A minibinder for a GIY-YIG nuclease family protein

Our target is a GIY-YIG nuclease family protein from Gammaproteobacteria.

Target sequence: MTAQPEKGANWFVYIIEADNGKLYTGITTDLSRRFEQHRNQSGGARFFHTSPARKLVYHETHPDRSSASKREAAIKKLNRQAKLALIRSR

Starting binder: SSELEEAIKIIKEIVKDDDEMLDGAEEIEKQIKKDEEKSFKEMVEFLAEVAMMNDELEEIGEKIEELYKKGKLTVEELIKKAKQLLNILNNNQ

A model of the two together, with the target as the first chain:
């Protein structure tokens, strides 16, 4: 018996590098829109107003919000060197 | 003020597992006794940026900035919004 695959929004876990070299982790369903908001601050919020977003340095795809959220939390607990190793592995 | 101290405690709880964001919150905390107006502005900007990192939080972040821009955001309202963010994050578990 084969279940029909459900179409759902892809969730992305991502890491952005700011100009000061700091790494920020988040989740979104639209990487391009989210990065443009961080880079251009067009969503009305400043990305830590003294260090704008420079580059999207990592992303991975998840089938749902719960999976992405758990992975986000795990990545946030990594220290800087572990985050850099993750980024380099891809 | 004691209200600003309460606000930063909640903000630190929101970002407690993210060392780089926690560092940012701690820098703002150091400003409270030196310049309350600046620290409040930085808390508003910081919390809105935290909300921008997650699609589920974005609407609350936009509301915070809207109220601040209109001059209607009090420290009490910032605390309320921070608690809403924390509640959403806790419920994602």
């Amino acid at each position: 018996m084969t279940a029909q695959p459900e179409k759902g929004a892809n969730w992305f876990v991502y890491i952005i590098e700011a100009d000061n070299g700091k790494l920020y982790t988040g989740i979104t369903t639209d990487l391009s829109r989210r990065f443009e908001q961080h880079r251009n601050q067009s969503g009305g919020a400043r990305f830590f107003h003294t260090s704008p977003a420079r580059k999207l340095v990592y992303h991975e795809t998840h089938p749902d919000r719960s999976s992405a959220s758990k992975r986000e939390a795990a990545i946030k607990k990594l220290n800087r060197q572990a985050k850099l190793a993750l980024i380099r592995s891809r | 003020s004691s209200e600003l101290e309460e606000a930063i405690k909640i903000i630190k709880e929101i970002v407690k597992d993210d060392d780089e964001m926690l560092d940012g919150a701690e820098e703002i905390e150091k400003q409270i006794k030196k310049d309350e107006e600046k620290s409040f502005k930085e808390m508003v900007e910081f919390l809105a940026e935290v909300a921008m990192m997650n699609d589920e939080l974005e609407e609350i972040g936009e509301k915070i900035e809207e109220l601040y821009k209109k001059g209607k955001l009090t420290v009490e309202e910032l605390i309320k919004k921070a608690k809403q963010l924390l509640n959403i994050l806790n419920n994602n578990q």

Every structure and outcome here is a computed prediction, and none comes from an assay.

Variant 1. We begin with D55→S and E56→R in the binder's fourth helix. What they do to predicted binding is weaken it greatly, so the starting design remains our template, the best so far. There, D55 forms salt bridges with target R33 and R34 and hydrogen bonds with T28 and T29, while E56 pairs with target R65. The variant has no reliable pose. Removing both acids and putting a positive charge near arginines is a plausible cause.

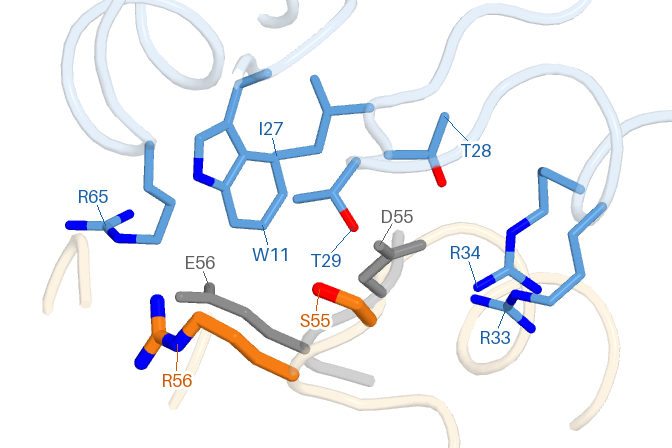
D55→S and E56→R laid onto the earlier pose near target R33, R34 and R65, with old side chains gray, new ones orange and target residues blue. Dashes in these pictures mark polar contacts in a single prediction; a bond that most other predictions lack is treated as absent in the text.

Variant 2. Next come D18→W in a binder loop and N92→Y in the last helix. What they produce is much weaker predicted binding, and we drop them. In the template, D18 rests against target K76 and N92 hydrogen bonds to target R65. The model cannot place the variant with confidence. Bulky rings may fit poorly at these polar spots, though either swap could be responsible.

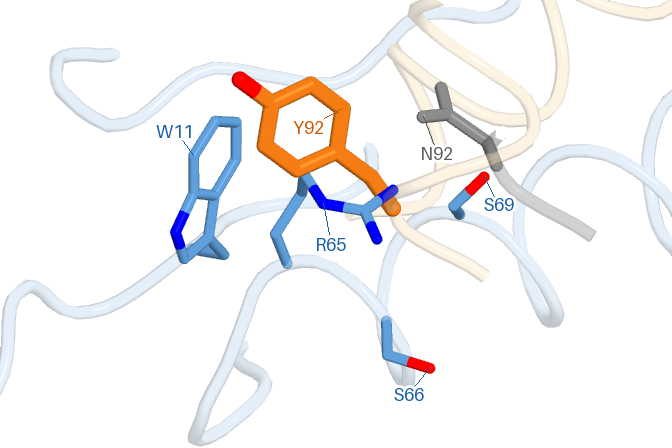
N92→Y laid onto the earlier pose, with target W11, R65, S66 and S69.

Variant 3. With M53→L, in its third helix, the design is a stronger predicted binder and becomes the template. Methionine lies against target Y14, Y24, T25, G26, H38 and F47. Leucine retains Y14 and H38, gives up the others and reaches F48, while its backbone still hydrogen bonds to target Y14 and I27. So the gain comes without broader contact. Perhaps the shorter, less flexible side chain settles more readily among these rings.

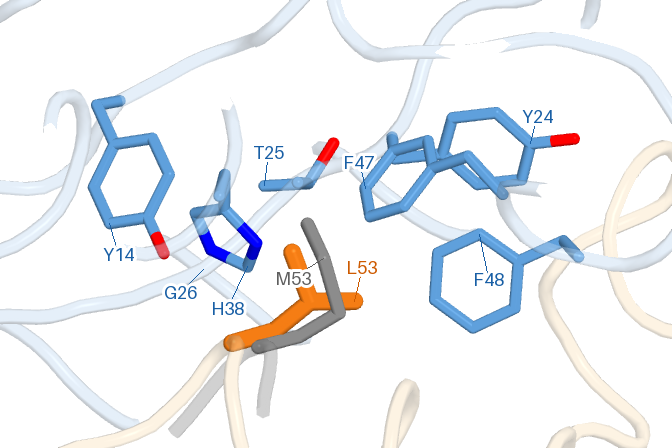
M53→L, with target Y14, Y24, H38, F47 and F48.

Variant 4. Summary for E42→M in the third helix with E58→A in the fourth: a large predicted setback, so the template stands. Binder E42 has a salt bridge to target R46 and touches H49. Binder E58 pairs with target R33 and R34 and hydrogen bonds to Q37. Neither replacement can form a salt bridge, which may be why no dependable pose emerges.

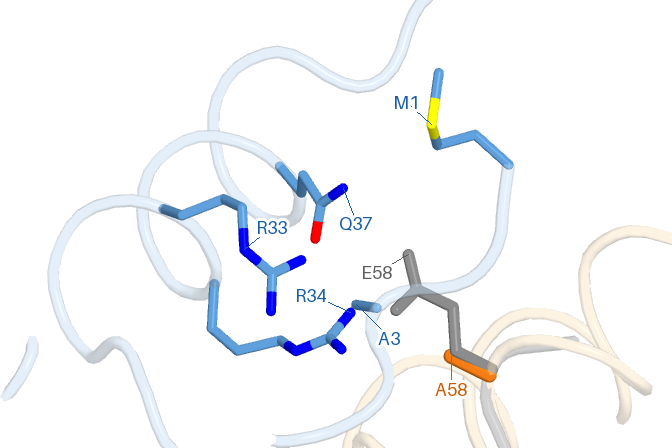
E58→A laid onto the earlier pose, with target R33, R34 and Q37.

Variant 5. What E42→Y and E59→Q do to modelled binding is weaken it sharply, and neither is kept. Tyrosine removes the charge that binder E42 offers target R46, while E59, in the fourth helix, has no steady contact to lose. Again the pose is uncertain. We might suspect position 42, but both swaps take negative charge away from a binder facing many arginines.

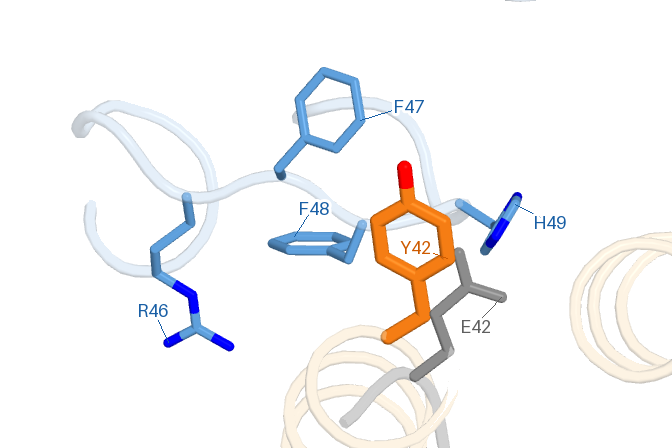
E42→Y, with target R46, F47, F48 and H49.

Variant 6. What D17→F in the loop and E62→W in the fourth helix produce is far weaker predicted binding, so we keep the template. Binder D17 sits against target K77, and E62 makes no lasting contact. We have no trustworthy pose to inspect. Trading acids for large aromatics may suit this basic surface poorly, but we cannot apportion the loss.

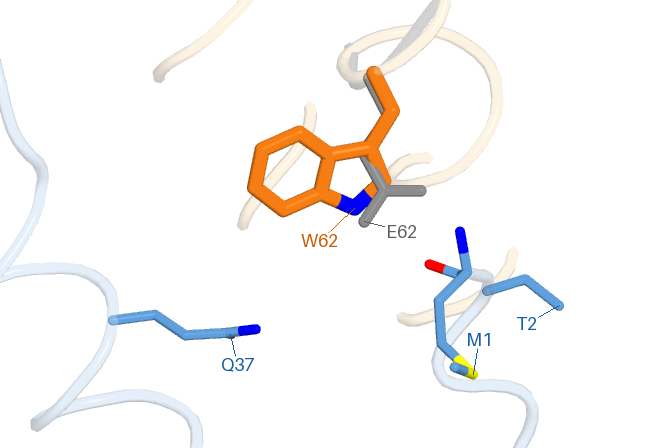
E62→W laid onto the earlier pose, with target M1, T2 and Q37.

Variant 7. Carrying I28→V in the second helix and N54→R in the loop after the third, the design is a much weaker predicted binder and is set aside. In the template, I28 touches target H49 and N54 lies against target I27. The variant finds no convincing placement. Valine shortens a hydrophobic contact, and arginine brings length and positive charge between binder L53 and D55; either might matter.

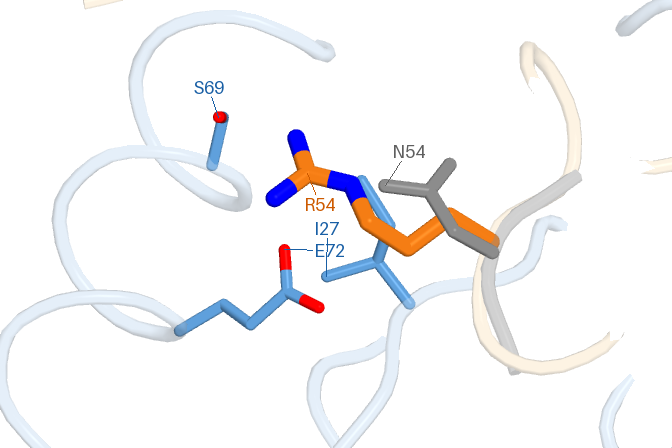
N54→R laid onto the earlier pose, with target I27, S69 and E72.

Variant 8. Summary for M21→L in the second helix with V44→A in the third: a predicted improvement, and both enter the template. Leucine leans on target Y24 just as methionine does, and binder position 44 has no steady target contact before or after. The contacts don't explain this gain, and we cannot credit either swap alone.

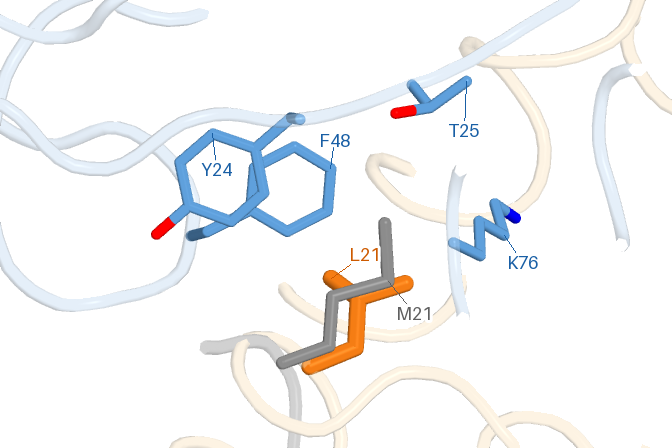
M21→L, with target Y24, T25, F48 and K76.

Variant 9. What D55→Q does to predicted binding is weaken it severely, and aspartate stays. This time the position is tested alone. Binder D55 fits against target W11 and T28, hydrogen bonds to T28 and T29, and pairs with R33 and R34. With glutamine, the pose becomes unreliable. Glutamine can still hydrogen bond, but it is longer and neutral, so the site seems to need aspartate's charge, its short reach, or both.

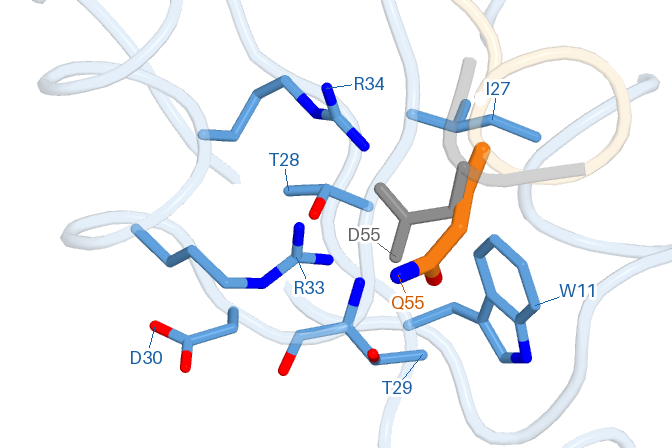
D55→Q laid onto the earlier pose, with target W11, T28, T29, R33 and R34.

Variant 10. What E45→G and E49→F produce, both in the third helix, is tighter predicted binding, and we carry them forward. Binder E49 lies against target F47 and F48 and hydrogen bonds to the F48 backbone. The pose now shifts, and phenylalanine meets target Y24 and H38 instead. Ring against ring is an appealing explanation. Position 45 has no steady contact either way, but glycine could help the shift, so the credit belongs to the pair.

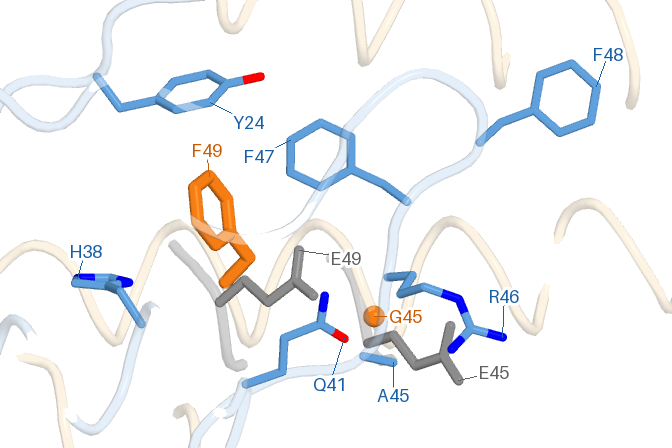
E49→F and E45→G, with target Y24, H38, F47 and F48.

Variant 11. With Y68→F in the fourth helix, the design is predicted to be about as effective a binder, so the template keeps tyrosine. Binder Y68 has no steady target contact, while phenylalanine, lacking the hydroxyl, touches target F47. A new hydrophobic contact need not bring a gain.

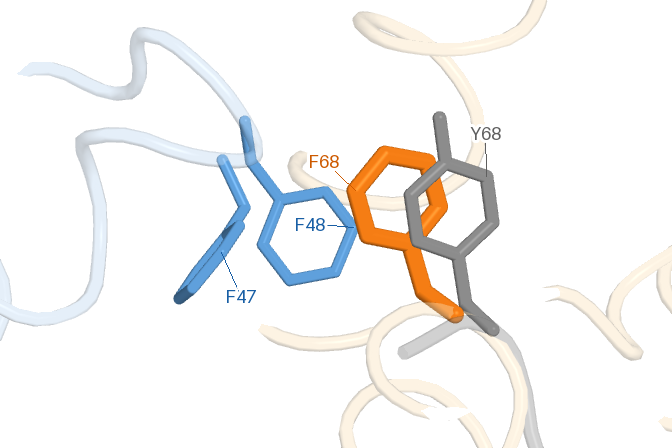
Y68→F, with target F47 and F48.

Variant 12. Summary for E42→A: an essentially neutral change in the prediction, and it is not adopted. In this template, binder E42 no longer holds target R46 or any other steady partner, and alanine simply touches target H49. The acid looks dispensable here. That does not settle variants 4 and 5, which had other swaps and an earlier pose.

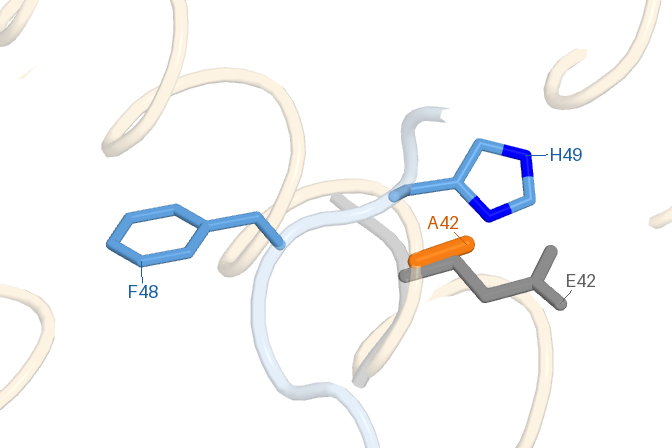
E42→A, with target F48 and H49.

Variant 13. What E20→T in the second helix and L53→I do to computed binding is weaken it greatly, and the template is unchanged. Threonine still touches target K22 and Y24 but loses the salt bridge to R80. Isoleucine keeps the backbone hydrogen bond to target Y14, yet leaves Y24 and H38. The pose shifts, and binder positions 53 and 55 both lose their backbone hydrogen bonds to target I27. Isoleucine's branch next to the backbone may disturb that pairing, though the lost salt bridge could also contribute.

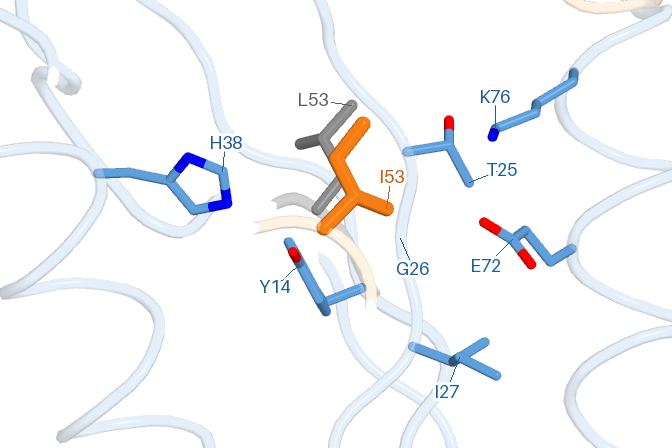
L53→I, with target Y14, T25, G26, I27 and H38.

Variant 14. What F46→Q in the third helix and D55→H produce is much weaker predicted binding, and both are discarded. Binder F46 has no steady target contact by now, whereas D55 retains its whole network around target T28, T29, R33 and R34. No pose is well supported. A bulkier side chain without negative charge fits the pattern at position 55, although losing F46 might also unsettle the binder itself.

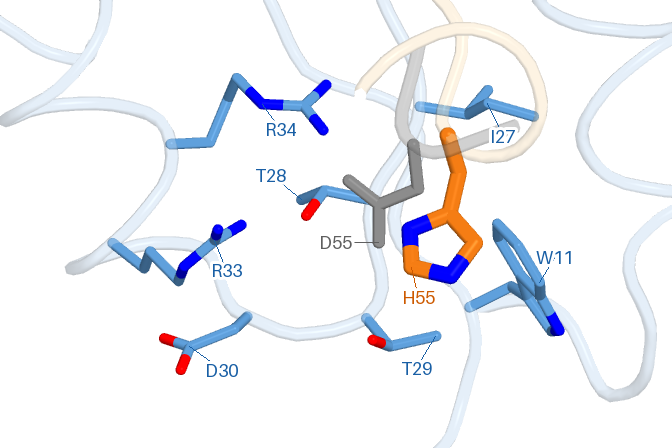
D55→H laid onto the earlier pose, with target T28, T29, R33 and R34.

Variant 15. With L53→M, restoring the original residue, the design is a far weaker predicted binder, so leucine stays. Methionine keeps leucine's backbone hydrogen bonds and its contact with target Y24 and H38, and adds packing against Y14, T25 and G26. The contacts alone don't account for the loss. It agrees with variant 3, however, and suggests that shape matters more here than how much surface is touched.

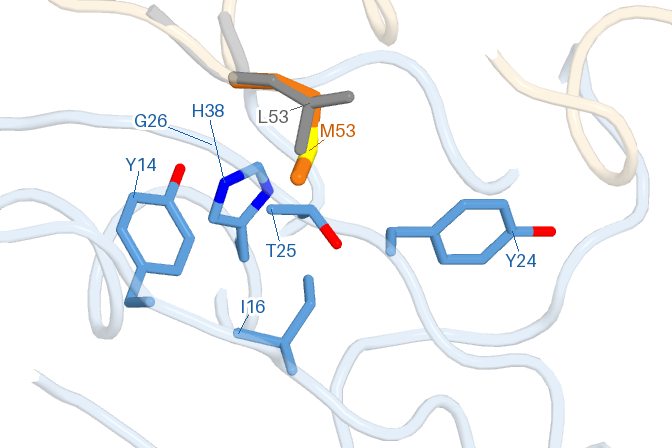
L53→M, with target Y14, Y24, T25, G26 and H38.

Variant 16. Summary for L21→N with N54→R: a major predicted setback, leaving the template as it is. Binder L21 rests on target Y24, and N54 on target I27. The variant's placement is too uncertain to read. Polar asparagine is probably a poorer partner for the tyrosine ring. Arginine at 54 also appears in variant 7, which makes it suspect, but it is never tested alone.

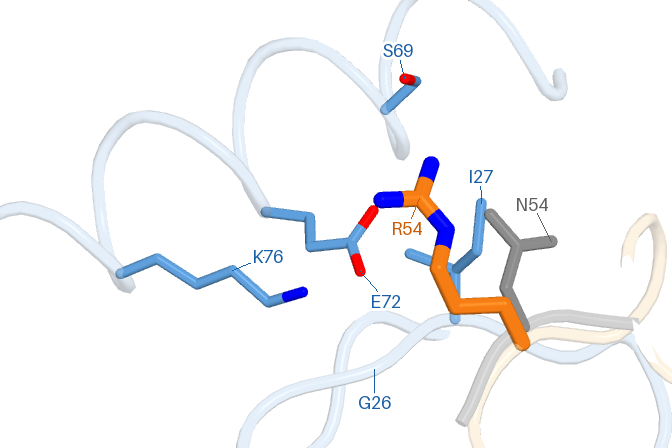
N54→R laid onto the earlier pose, with target I27, S69, E72 and K76.

The best design is therefore variant 10, carrying M21→L, V44→A, E45→G, E49→F and M53→L. It is predicted to bind far better than the starting design, with a confidently modelled interface.

Final binder: SSELEEAIKIIKEIVKDDDELLDGAEEIEKQIKKDEEKSFKEMAGFLAFVAMLNDELEEIGEKIEELYKKGKLTVEELIKKAKQLLNILNNNQ

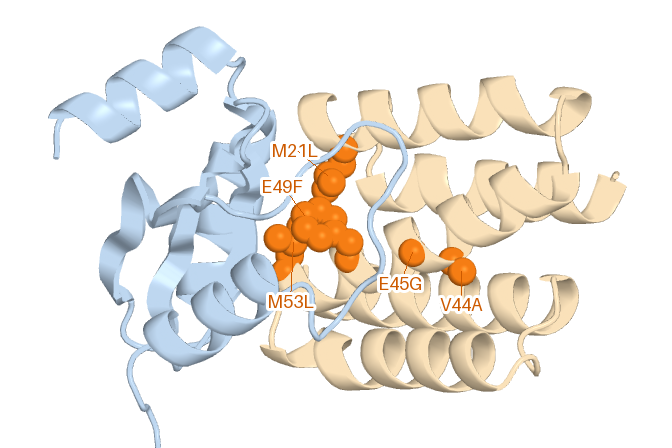
The whole final complex, with the target pale blue, the binder pale orange and side chains that differ from the start as orange spheres.

So what does this target want? The predictions favor a binder whose backbone, at positions 53 and 55, hydrogen bonds to the target strand at I27. They favor leucine at 53 over methionine, and aspartate at 55 facing target T28, T29, R33 and R34. These are the preferences that single swaps support.

Around that center, the favored design sets hydrophobic side chains against the target's rings: binder L21 on Y24, F49 on Y24 and H38, and M52 on H38. Its acids meet target arginines, with E20 at R80, E56 at R65 and E58 at R33 and R34. Small polar residues complete the site: binder D17 and D18 beside target K77 and K76, N54 at I27 and N92 at R65. The evidence for these positions is looser, coming from paired swaps or the structure alone.

The predictions argue against replacing D55 and, more tentatively, against removing the other arginine-paired acids, putting isoleucine at 53 or arginine at 54, or adding large aromatics at the polar edges. Extra contact at 42 or 68 brings no clear predicted benefit, and at 53 the residue that touches more of the target fares worse.